The target was a protein of the GYD domain superfamily from the TACK group of archaea, and the sequence used may be one domain of it.

Target sequence: MYFVTLVKFRKKPSKEDFEEFDKLEKEFSKKGLKILQDLYTLGRYDNVMVIEAPDEKTVMSFLLRQSHVVATETLTAIPKEEARRLT

The binder was a nanobody of 118 residues.

Starting binder sequence: QVQLVESGGGLVRPGGSLRLSCAASGSKFYRYDLGWYRQAPGKQRELVARIKIDGSTEYADSVKGRFTISRDNAKNAVYLQMNSLKPEDTAVYYCNADLSRLVNEEYWGQGTQVTVSS

Folding the sequences together gives this model.
Amino acid sequence: MYFVTLVKFRKKPSKEDFEEFDKLEKEFSKKGLKILQDLYTLGRYDNVMVIEAPDEKTVMSFLLRQSHVVATETLTAIPKEEARRLT
Amino acid sequence: QVQLVESGGGLVRPGGSLRLSCAASGSKFYRYDLGWYRQAPGKQRELVARIKIDGSTEYADSVKGRFTISRDNAKNAVYLQMNSLKPEDTAVYYCNADLSRLVNEEYWGQGTQVTVSS
Repeated sequence: MYFVTLVKFRKKPSKEDFEEFDKLEKEFSKKGLKILQDLYTLGRYDNVMVIEAPDEKTVMSFLLRQSHVVATETLTAIPKEEARRLT
Repeated sequence: QVQLVESGGGLVRPGGSLRLSCAASGSKFYRYDLGWYRQAPGKQRELVARIKIDGSTEYADSVKGRFTISRDNAKNAVYLQMNSLKPEDTAVYYCNADLSRLVNEEYWGQGTQVTVSS
């Protein structure tokens, strides 16, 4: 399943916060979570991720572990070719 | 970016064993589903074994029970233990790392030759 996560920082992330993000990515990769794109953005949001994961609970668990640093909005998504077949 | 380098190929007698290794440089290897493919002369490249980031494995029917894929994310390595080798296992073996078809991020090694003959 695919997800798009829009991220706002609650605070300026420290070096330790980035190291913890890396640890969490590694931990959740063992649960099938893949970060396909990880972009830092100008404007309303600070970061956008495209995530592939088995289910929404895996994504939610991953994001909740970081909720003291980030506020998130997550969209469920499908590729264009899959969306095309729905019509 | 990921660069993949295979090693451990060679000449072995039927019934023998080899262990292939693939080392990655660059990116974090734990992000990728990993695989071994092989191609004999005049044949299409075929999947031999795959190991996903969750640790689940798949094998071609022709190697099931004889070959074992494993990964060591701490060493950025993937291995193929090949036991009970047969002449039909003769091929160039390629390491593969695949993130997702969605972003078309896939890497291949240059290959290592395995020859099984008397």

Residues are numbered sequentially along each chain as shown, not by an antibody scheme. None of the structures or binding outcomes described here was measured; all of them were computed from predicted models of the complex.

In the starting model, the nanobody used all three of its variable loops. The first, CDR1, sat largely over a target helix: binder K28 and R31 formed salt bridges with target D22 and E25, and binder Y30 lay against target E25, K26 and S29. Binder D33 formed a salt bridge with target K34, at the start of a strand. From CDR2, binder I53 covered target S29, G32 and K34. CDR3 ran over the strands. The backbone of binder L99 hydrogen-bonded to target K34 while its side chain rested on target L36. Binder S100 also met L36 and hydrogen-bonded to target E52, binder L102 filled a greasy patch made by target Y2, L36 and P79, and binder V103 touched target L36 and Q37. This design was the first parent sequence.

The first mutant carried the swap S100L, in CDR3, and was much less likely to bind than the parent sequence, by the model. S100 had contacted target L36 and hydrogen-bonded to target E52. With L100, the prediction did not settle on a reliable placement, so no new contacts can be described. Leucine is bulkier than serine and cannot form a side-chain hydrogen bond, which may explain the loss. The parent was unchanged.

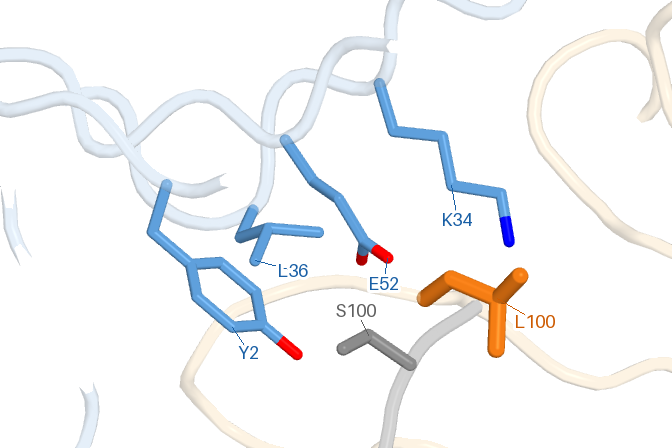
S100L, with the old side chain in gray, the new one in orange laid onto the earlier design's pose, and target residues Y2, K34, L36 and E52 in blue. In every panel, a dashed line is a polar contact in that particular model; only those that persist from model to model count as bonds in the text.

The next mutant tested I53D in CDR2 and was computed to be strongly unfavorable. I53 had covered target S29, G32 and K34 with a greasy side chain. No dependable arrangement was predicted for D53. Aspartate is smaller and negatively charged, a poor replacement for greasy contact, although the positive charge of nearby target K34 might have been expected to help. The contacts do not settle the matter, and I53 was kept.

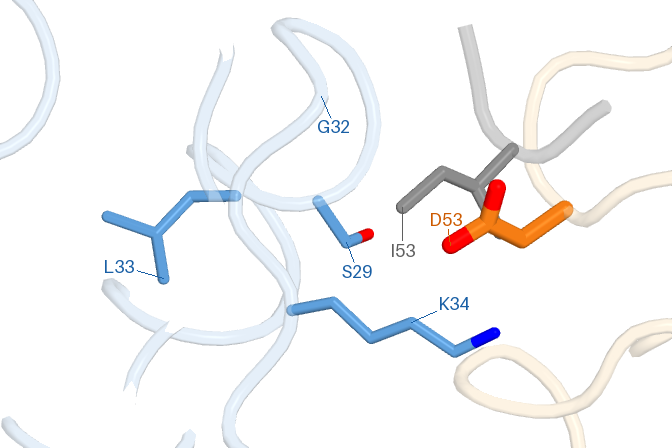
I53D near target residues S29, G32, L33 and K34.

L102V, in CDR3, was predicted to bind far worse than the parent sequence. L102 had reached target Y2, L36 and P79 together. Valine is also greasy but smaller, and the complex could no longer be modelled with confidence. A plausible reading is that the shorter side chain left the patch partly unfilled. L102 stayed in the parent.

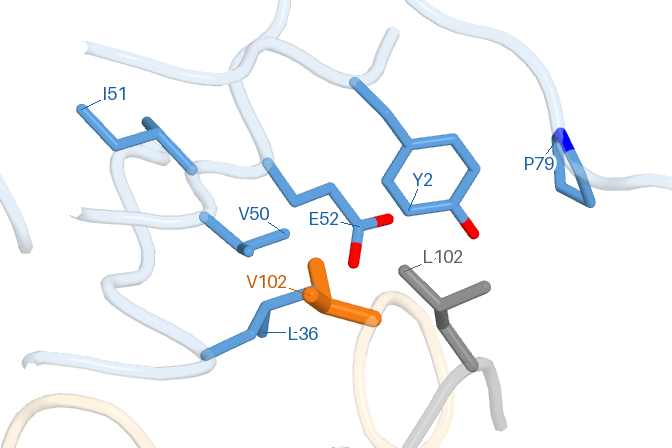
L102V laid onto the earlier design's pose, with target residues Y2, L36, V50, I51, E52 and P79.

The swap L99Y, at the position where CDR3 met the edge of target K34, gave a mutant much less likely to bind, by the model. L99 had contributed a backbone hydrogen bond to target K34 and side-chain contact with target L36. For Y99 there was no trustworthy pose to compare. Tyrosine is larger, aromatic and partly polar, and its bulk may not have fitted beside L36. The parent again kept L99.

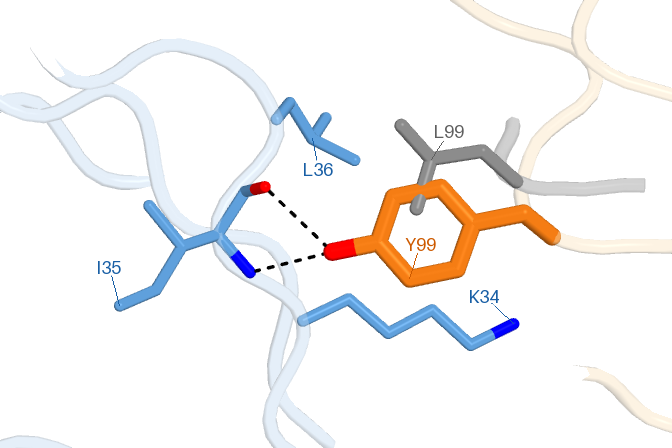
L99Y beside target residues K34, I35 and L36.

At the same position, L99V was likewise computed to be highly unfavorable. Here the change went toward a smaller side chain, still greasy, replacing the leucine that had rested on target L36. The model again failed to place the binder convincingly, so the fate of the backbone hydrogen bond to target K34 is unknown. Valine may have been too short to cover L36 well. The parent sequence did not change.

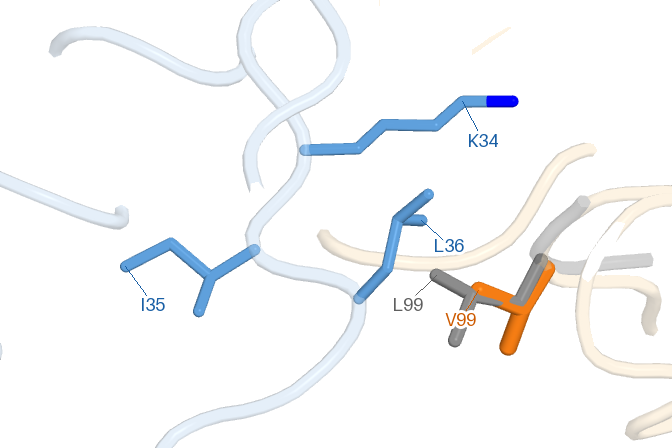
L99V beside target residues K34, I35 and L36.

Y30W, in CDR1, was predicted to bind better than the parent sequence. Y30 had lain against target E25, K26 and S29 on the helix, and W30 met the same three residues. No contact was recorded as gained or lost, so the list alone does not explain the improvement. Tryptophan's larger aromatic surface may have covered this stretch of helix more fully. The swap was carried forward, and the parent now held W30.

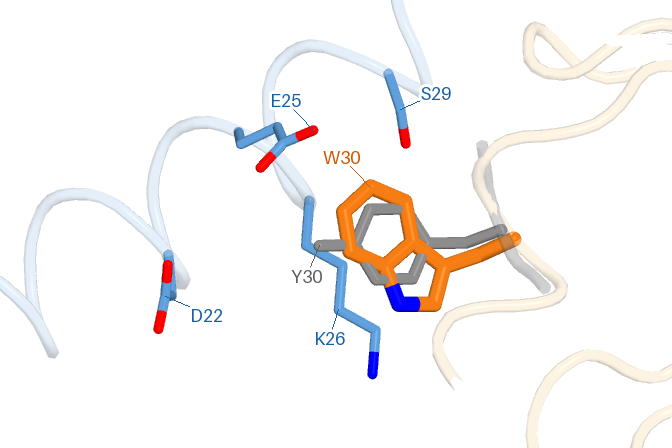
Y30W over target residues D22, E25, K26 and S29.

I53N, made on that new parent, was more likely to bind, by the model. Where I53 had made only greasy contact with target S29, G32 and K34, the side chain of N53 hydrogen-bonded to the backbone of target S29 and L33 and to S29 itself, while still resting on G32 and K34. Elsewhere, binder K28 gained a salt bridge with target E25, the backbone of W30 gained a hydrogen bond to target S29, and the side chain of R31 gained one to the backbone of target I35. An uncharged polar side chain appears to suit this polar turn of the target, though the gains at other positions may have contributed. N53 joined W30 in the parent sequence.

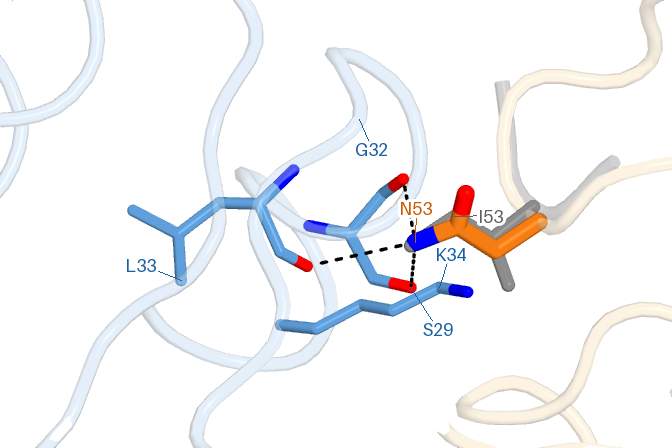
I53N near target residues S29, G32, L33 and K34.

The swap D54S, next door in CDR2, left predicted binding essentially unchanged. D54 had only grazed target S29, K30, K31 and G32, and S54 did the same. Removing a negative charge close to two lysines could have been costly, but D54 had formed no salt bridge with either, which may be why so little changed. With no clear gain, the swap was not carried forward.

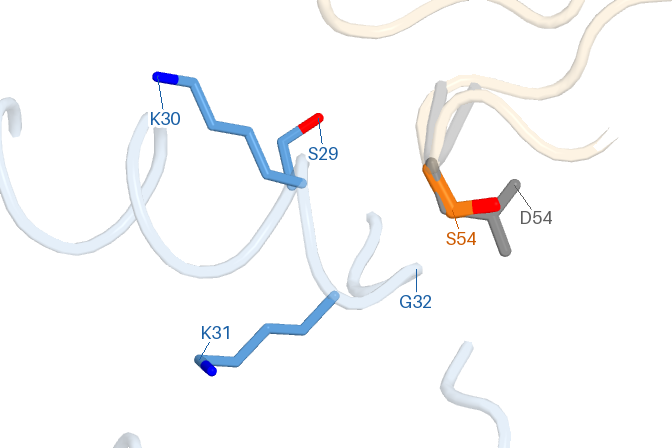
D54S near target residues S29, K30, K31 and G32.

D33E, in CDR1, was computed to be strongly unfavorable. D33 had formed a salt bridge with target K34. E33 kept that salt bridge and added side-chain contact with K34, so the local picture looked intact. The losses were at N53, which gave up its hydrogen bonds to the backbone of target S29 and L33 and its contact with target G32. Glutamate carries the same charge on a longer side chain, and the extra length may have shifted the loops relative to each other. D33 was retained.

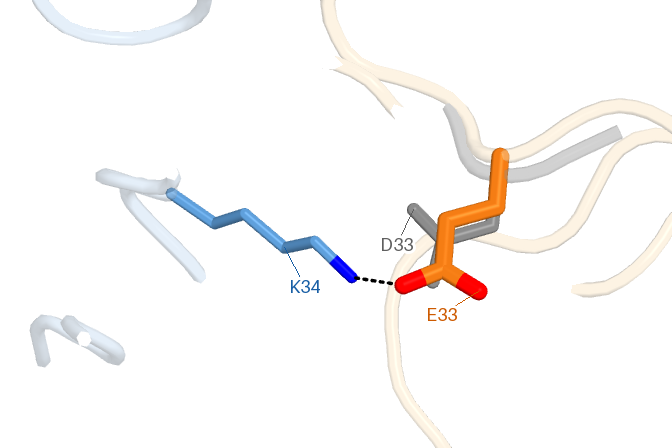
D33E facing target residue K34.

S100Y was predicted to bind far worse than the parent sequence. S100 still touched target L36 and hydrogen-bonded to target E52 in this parent. Tyrosine also has a hydroxyl group, yet no reliable complex was modelled with it. Its much greater size is the likelier obstacle, so polarity alone did not seem to be enough here. The parent kept S100.

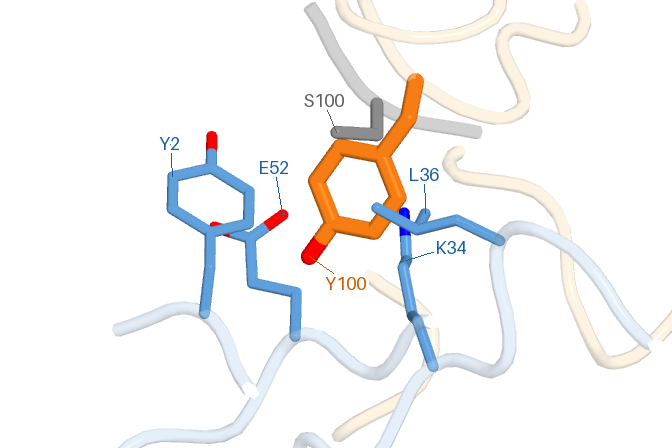
S100Y near target residues Y2, K34, L36 and E52.

S100L was then tried again, this time alongside W30 and N53, and was once more much less likely to bind, by the model. The serine contacts at stake, with target L36 and E52, were the same as before, and again the leucine version had no dependable pose. The two improved positions did not rescue it, which fits the idea that a bulky greasy side chain is poorly accommodated here. The parent was unchanged.

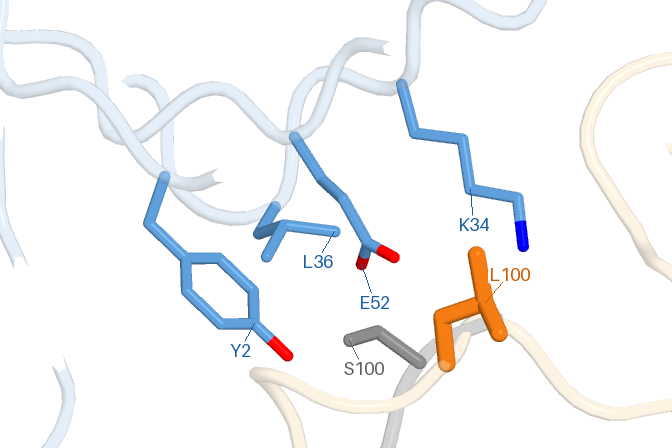
S100L in the later parent, laid onto the earlier design's pose, with target residues Y2, K34, L36 and E52.

V103P, toward the end of CDR3, was computed to be highly unfavorable. In this parent V103 made only light contact with target L36 and Q37, so little side-chain contact was at risk. Even so, the model could not place P103 with confidence. Proline stiffens the backbone, and that may have disturbed the shape of the loop more than any lost contact did. V103 remained.

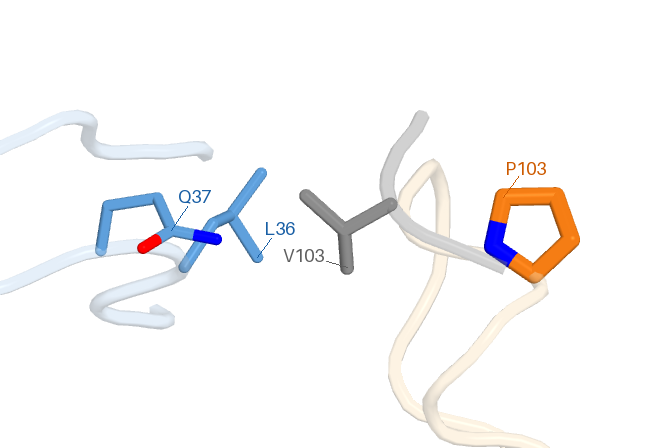
V103P laid onto the earlier design's pose, with target residues L36 and Q37.

L102D was also predicted to bind far worse. L102 had been seated among target Y2, L36 and P79, and a shorter, negatively charged side chain replaced it. No convincing arrangement followed. Putting a charge into a largely greasy patch is expected to be costly, and aspartate offers little to pay for it there. The parent sequence held on to L102.

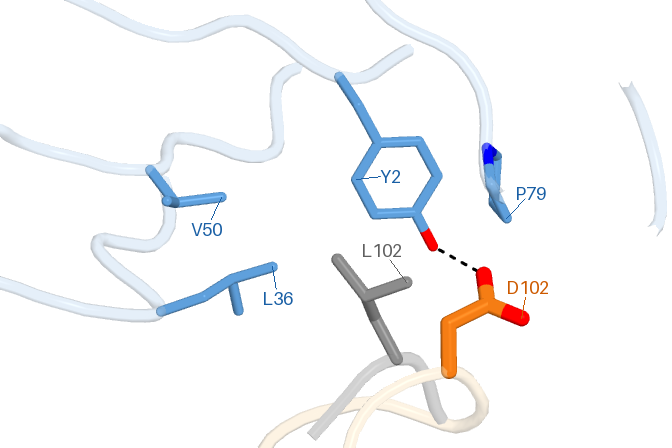
L102D near target residues Y2, L36, V50 and P79.

The mutant with L99F was much less likely to bind, by the model, although this time a pose could be compared. F99 kept the backbone hydrogen bond to target K34 and the contacts with target K34 and L36 that L99 had made in this parent. What disappeared lay elsewhere: the hydrogen bond from binder R31 to the backbone of target I35, and the contact between binder N53 and target K34. The larger aromatic ring may have pushed the neighboring loops slightly out of place. L99 was kept.

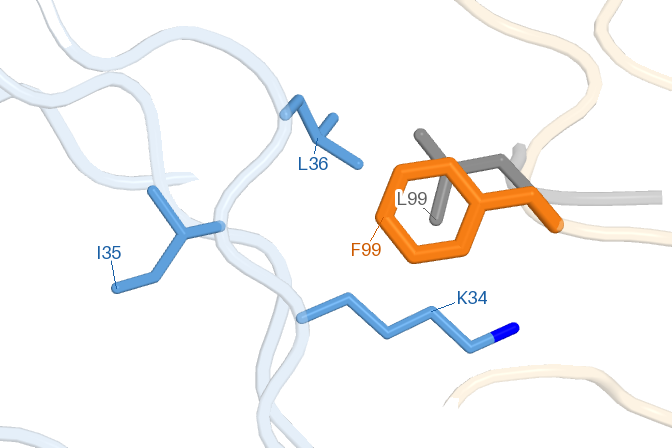
L99F beside target residues K34, I35 and L36.

L99W, bigger still, was computed to be strongly unfavorable as well. The leucine's backbone hydrogen bond to target K34 and its contacts with K34 and L36 had no counterpart that could be read, because the complex with W99 was not predicted reliably. Excess size is again the simplest inference. The parent did not change.

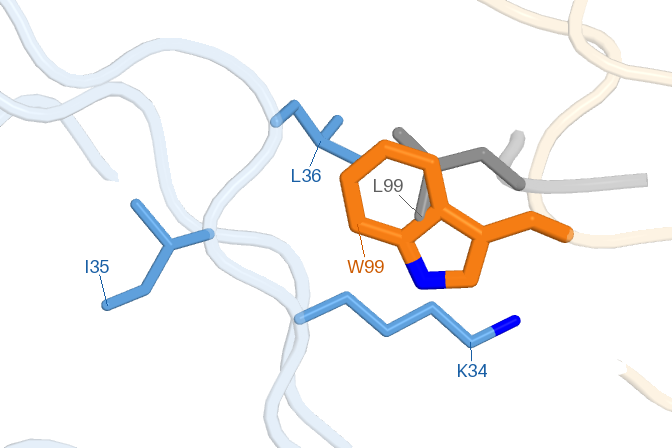
L99W beside target residues K34, I35 and L36.

L102R was predicted to bind worse than the parent sequence, though the drop was less severe than with valine or aspartate at this position. R102 still touched target Y2 and P79 and gained a salt bridge with target E81, but it lost the contact with target L36 that L102 had made. The new charge pairing apparently did not make up for the lost greasy contact. L102 stayed.

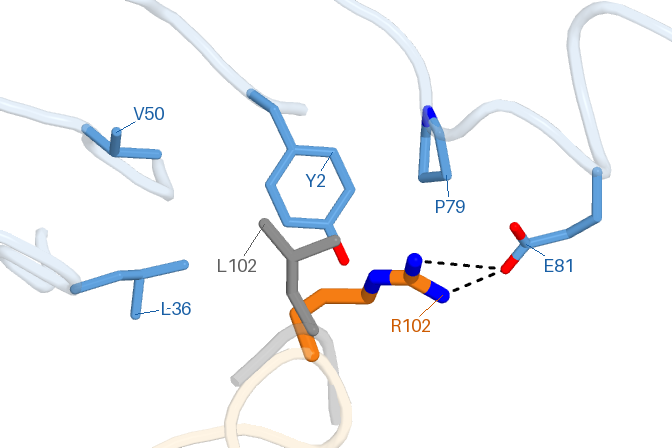
L102R near target residues Y2, L36, V50, P79 and E81.

With V103M, the mutant was less likely to bind, by the model. M103 made more contact than V103 had, resting on target L36, Q37 and V50 where valine had only brushed L36 and Q37. Meanwhile, binder S100 lost its hydrogen bond to target E52, and binder L102 lost its contact with L36. The longer side chain may have gained its place at its neighbors' expense. V103 was retained.

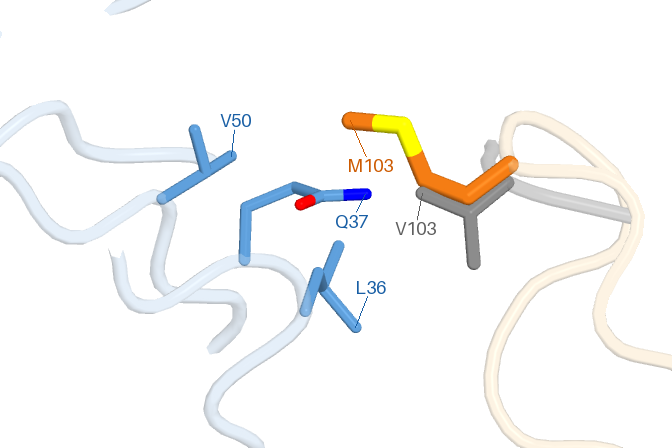
V103M near target residues L36, Q37 and V50.

S100F was computed to be highly unfavorable. The serine's contact with target L36 and its hydrogen bond to target E52 gave way to a large aromatic side chain that cannot form such a bond, and no reliable pose emerged. As with leucine and tyrosine, bulk is the feature most likely to blame. The parent kept S100.

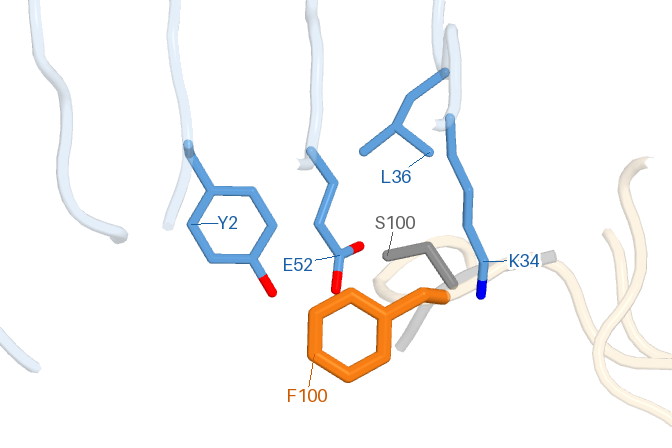
S100F laid onto the earlier design's pose, with target residues Y2, K34, L36 and E52.

R31T, in CDR1, was predicted to bind better than the parent sequence. The contacts do not explain why: R31 had hydrogen-bonded through its side chain to the backbone of target I35, whereas T31 only skimmed target S29 and K34. One possibility is that removing a positive charge near K34 eased some repulsion, but this remains a guess. The swap was carried forward.

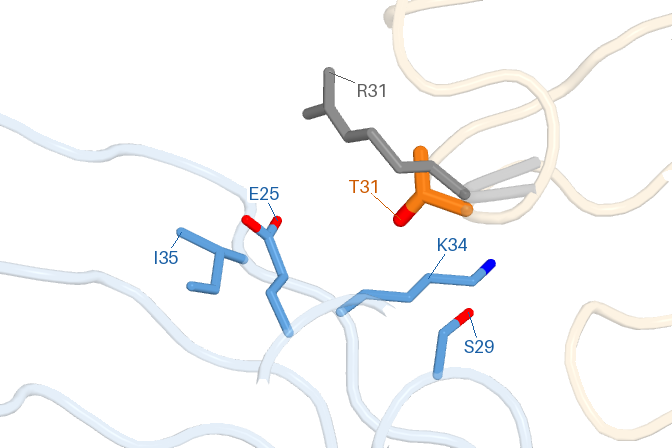
R31T near target residues E25, S29, K34 and I35.

The best design overall therefore carried Y30W, I53N and R31T, and was predicted to bind far better than the starting design.

Final binder sequence: QVQLVESGGGLVRPGGSLRLSCAASGSKFWTYDLGWYRQAPGKQRELVARIKNDGSTEYADSVKGRFTISRDNAKNAVYLQMNSLKPEDTAVYYCNADLSRLVNEEYWGQGTQVTVSS

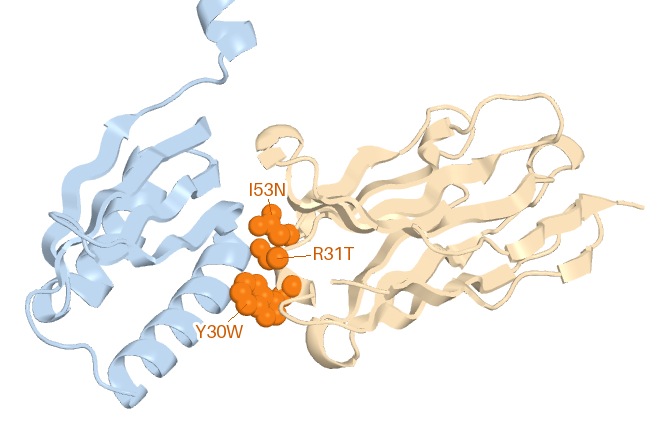
The whole final complex, with the target in pale blue, the binder in pale orange, and the side chains that differ from the start shown as orange spheres.

Taken together, the predictions favor a binder that meets this target with a compact, closely fitted CDR3 and a more polar contact from CDR2. Position 99 favored leucine: valine, phenylalanine, tyrosine and tryptophan all fared far worse, so both smaller and larger side chains are best avoided. Position 100 favored a small polar residue, serine, that can touch target L36 and hydrogen-bond to E52; every bulky replacement was heavily penalized. Position 102 favored leucine against target Y2, L36 and P79, with shortening or a negative charge costing most and arginine costing less. Position 103 favored valine over a longer methionine or a stiff proline, even though its own contacts were modest.

Around the helix and the turn after it, the predictions favored a broad aromatic residue at position 30, against target E25, K26 and S29, and asparagine at position 53, where it can hydrogen-bond to S29 and the backbone of L33. Aspartate at 53 fared badly, but in an earlier parent, so that comparison is not exact. At position 33, aspartate paired with target K34 better than the longer glutamate did. Threonine was favored over arginine at position 31 for reasons the contacts leave open, and position 54 seemed indifferent to the one swap tried. K28, whose salt bridge moved from target D22 to E25, was never varied, so its importance is untested. A broader lesson is that added contact at one position was no guarantee of better predicted binding: V103M and D33E both gained some locally while contacts elsewhere were lost.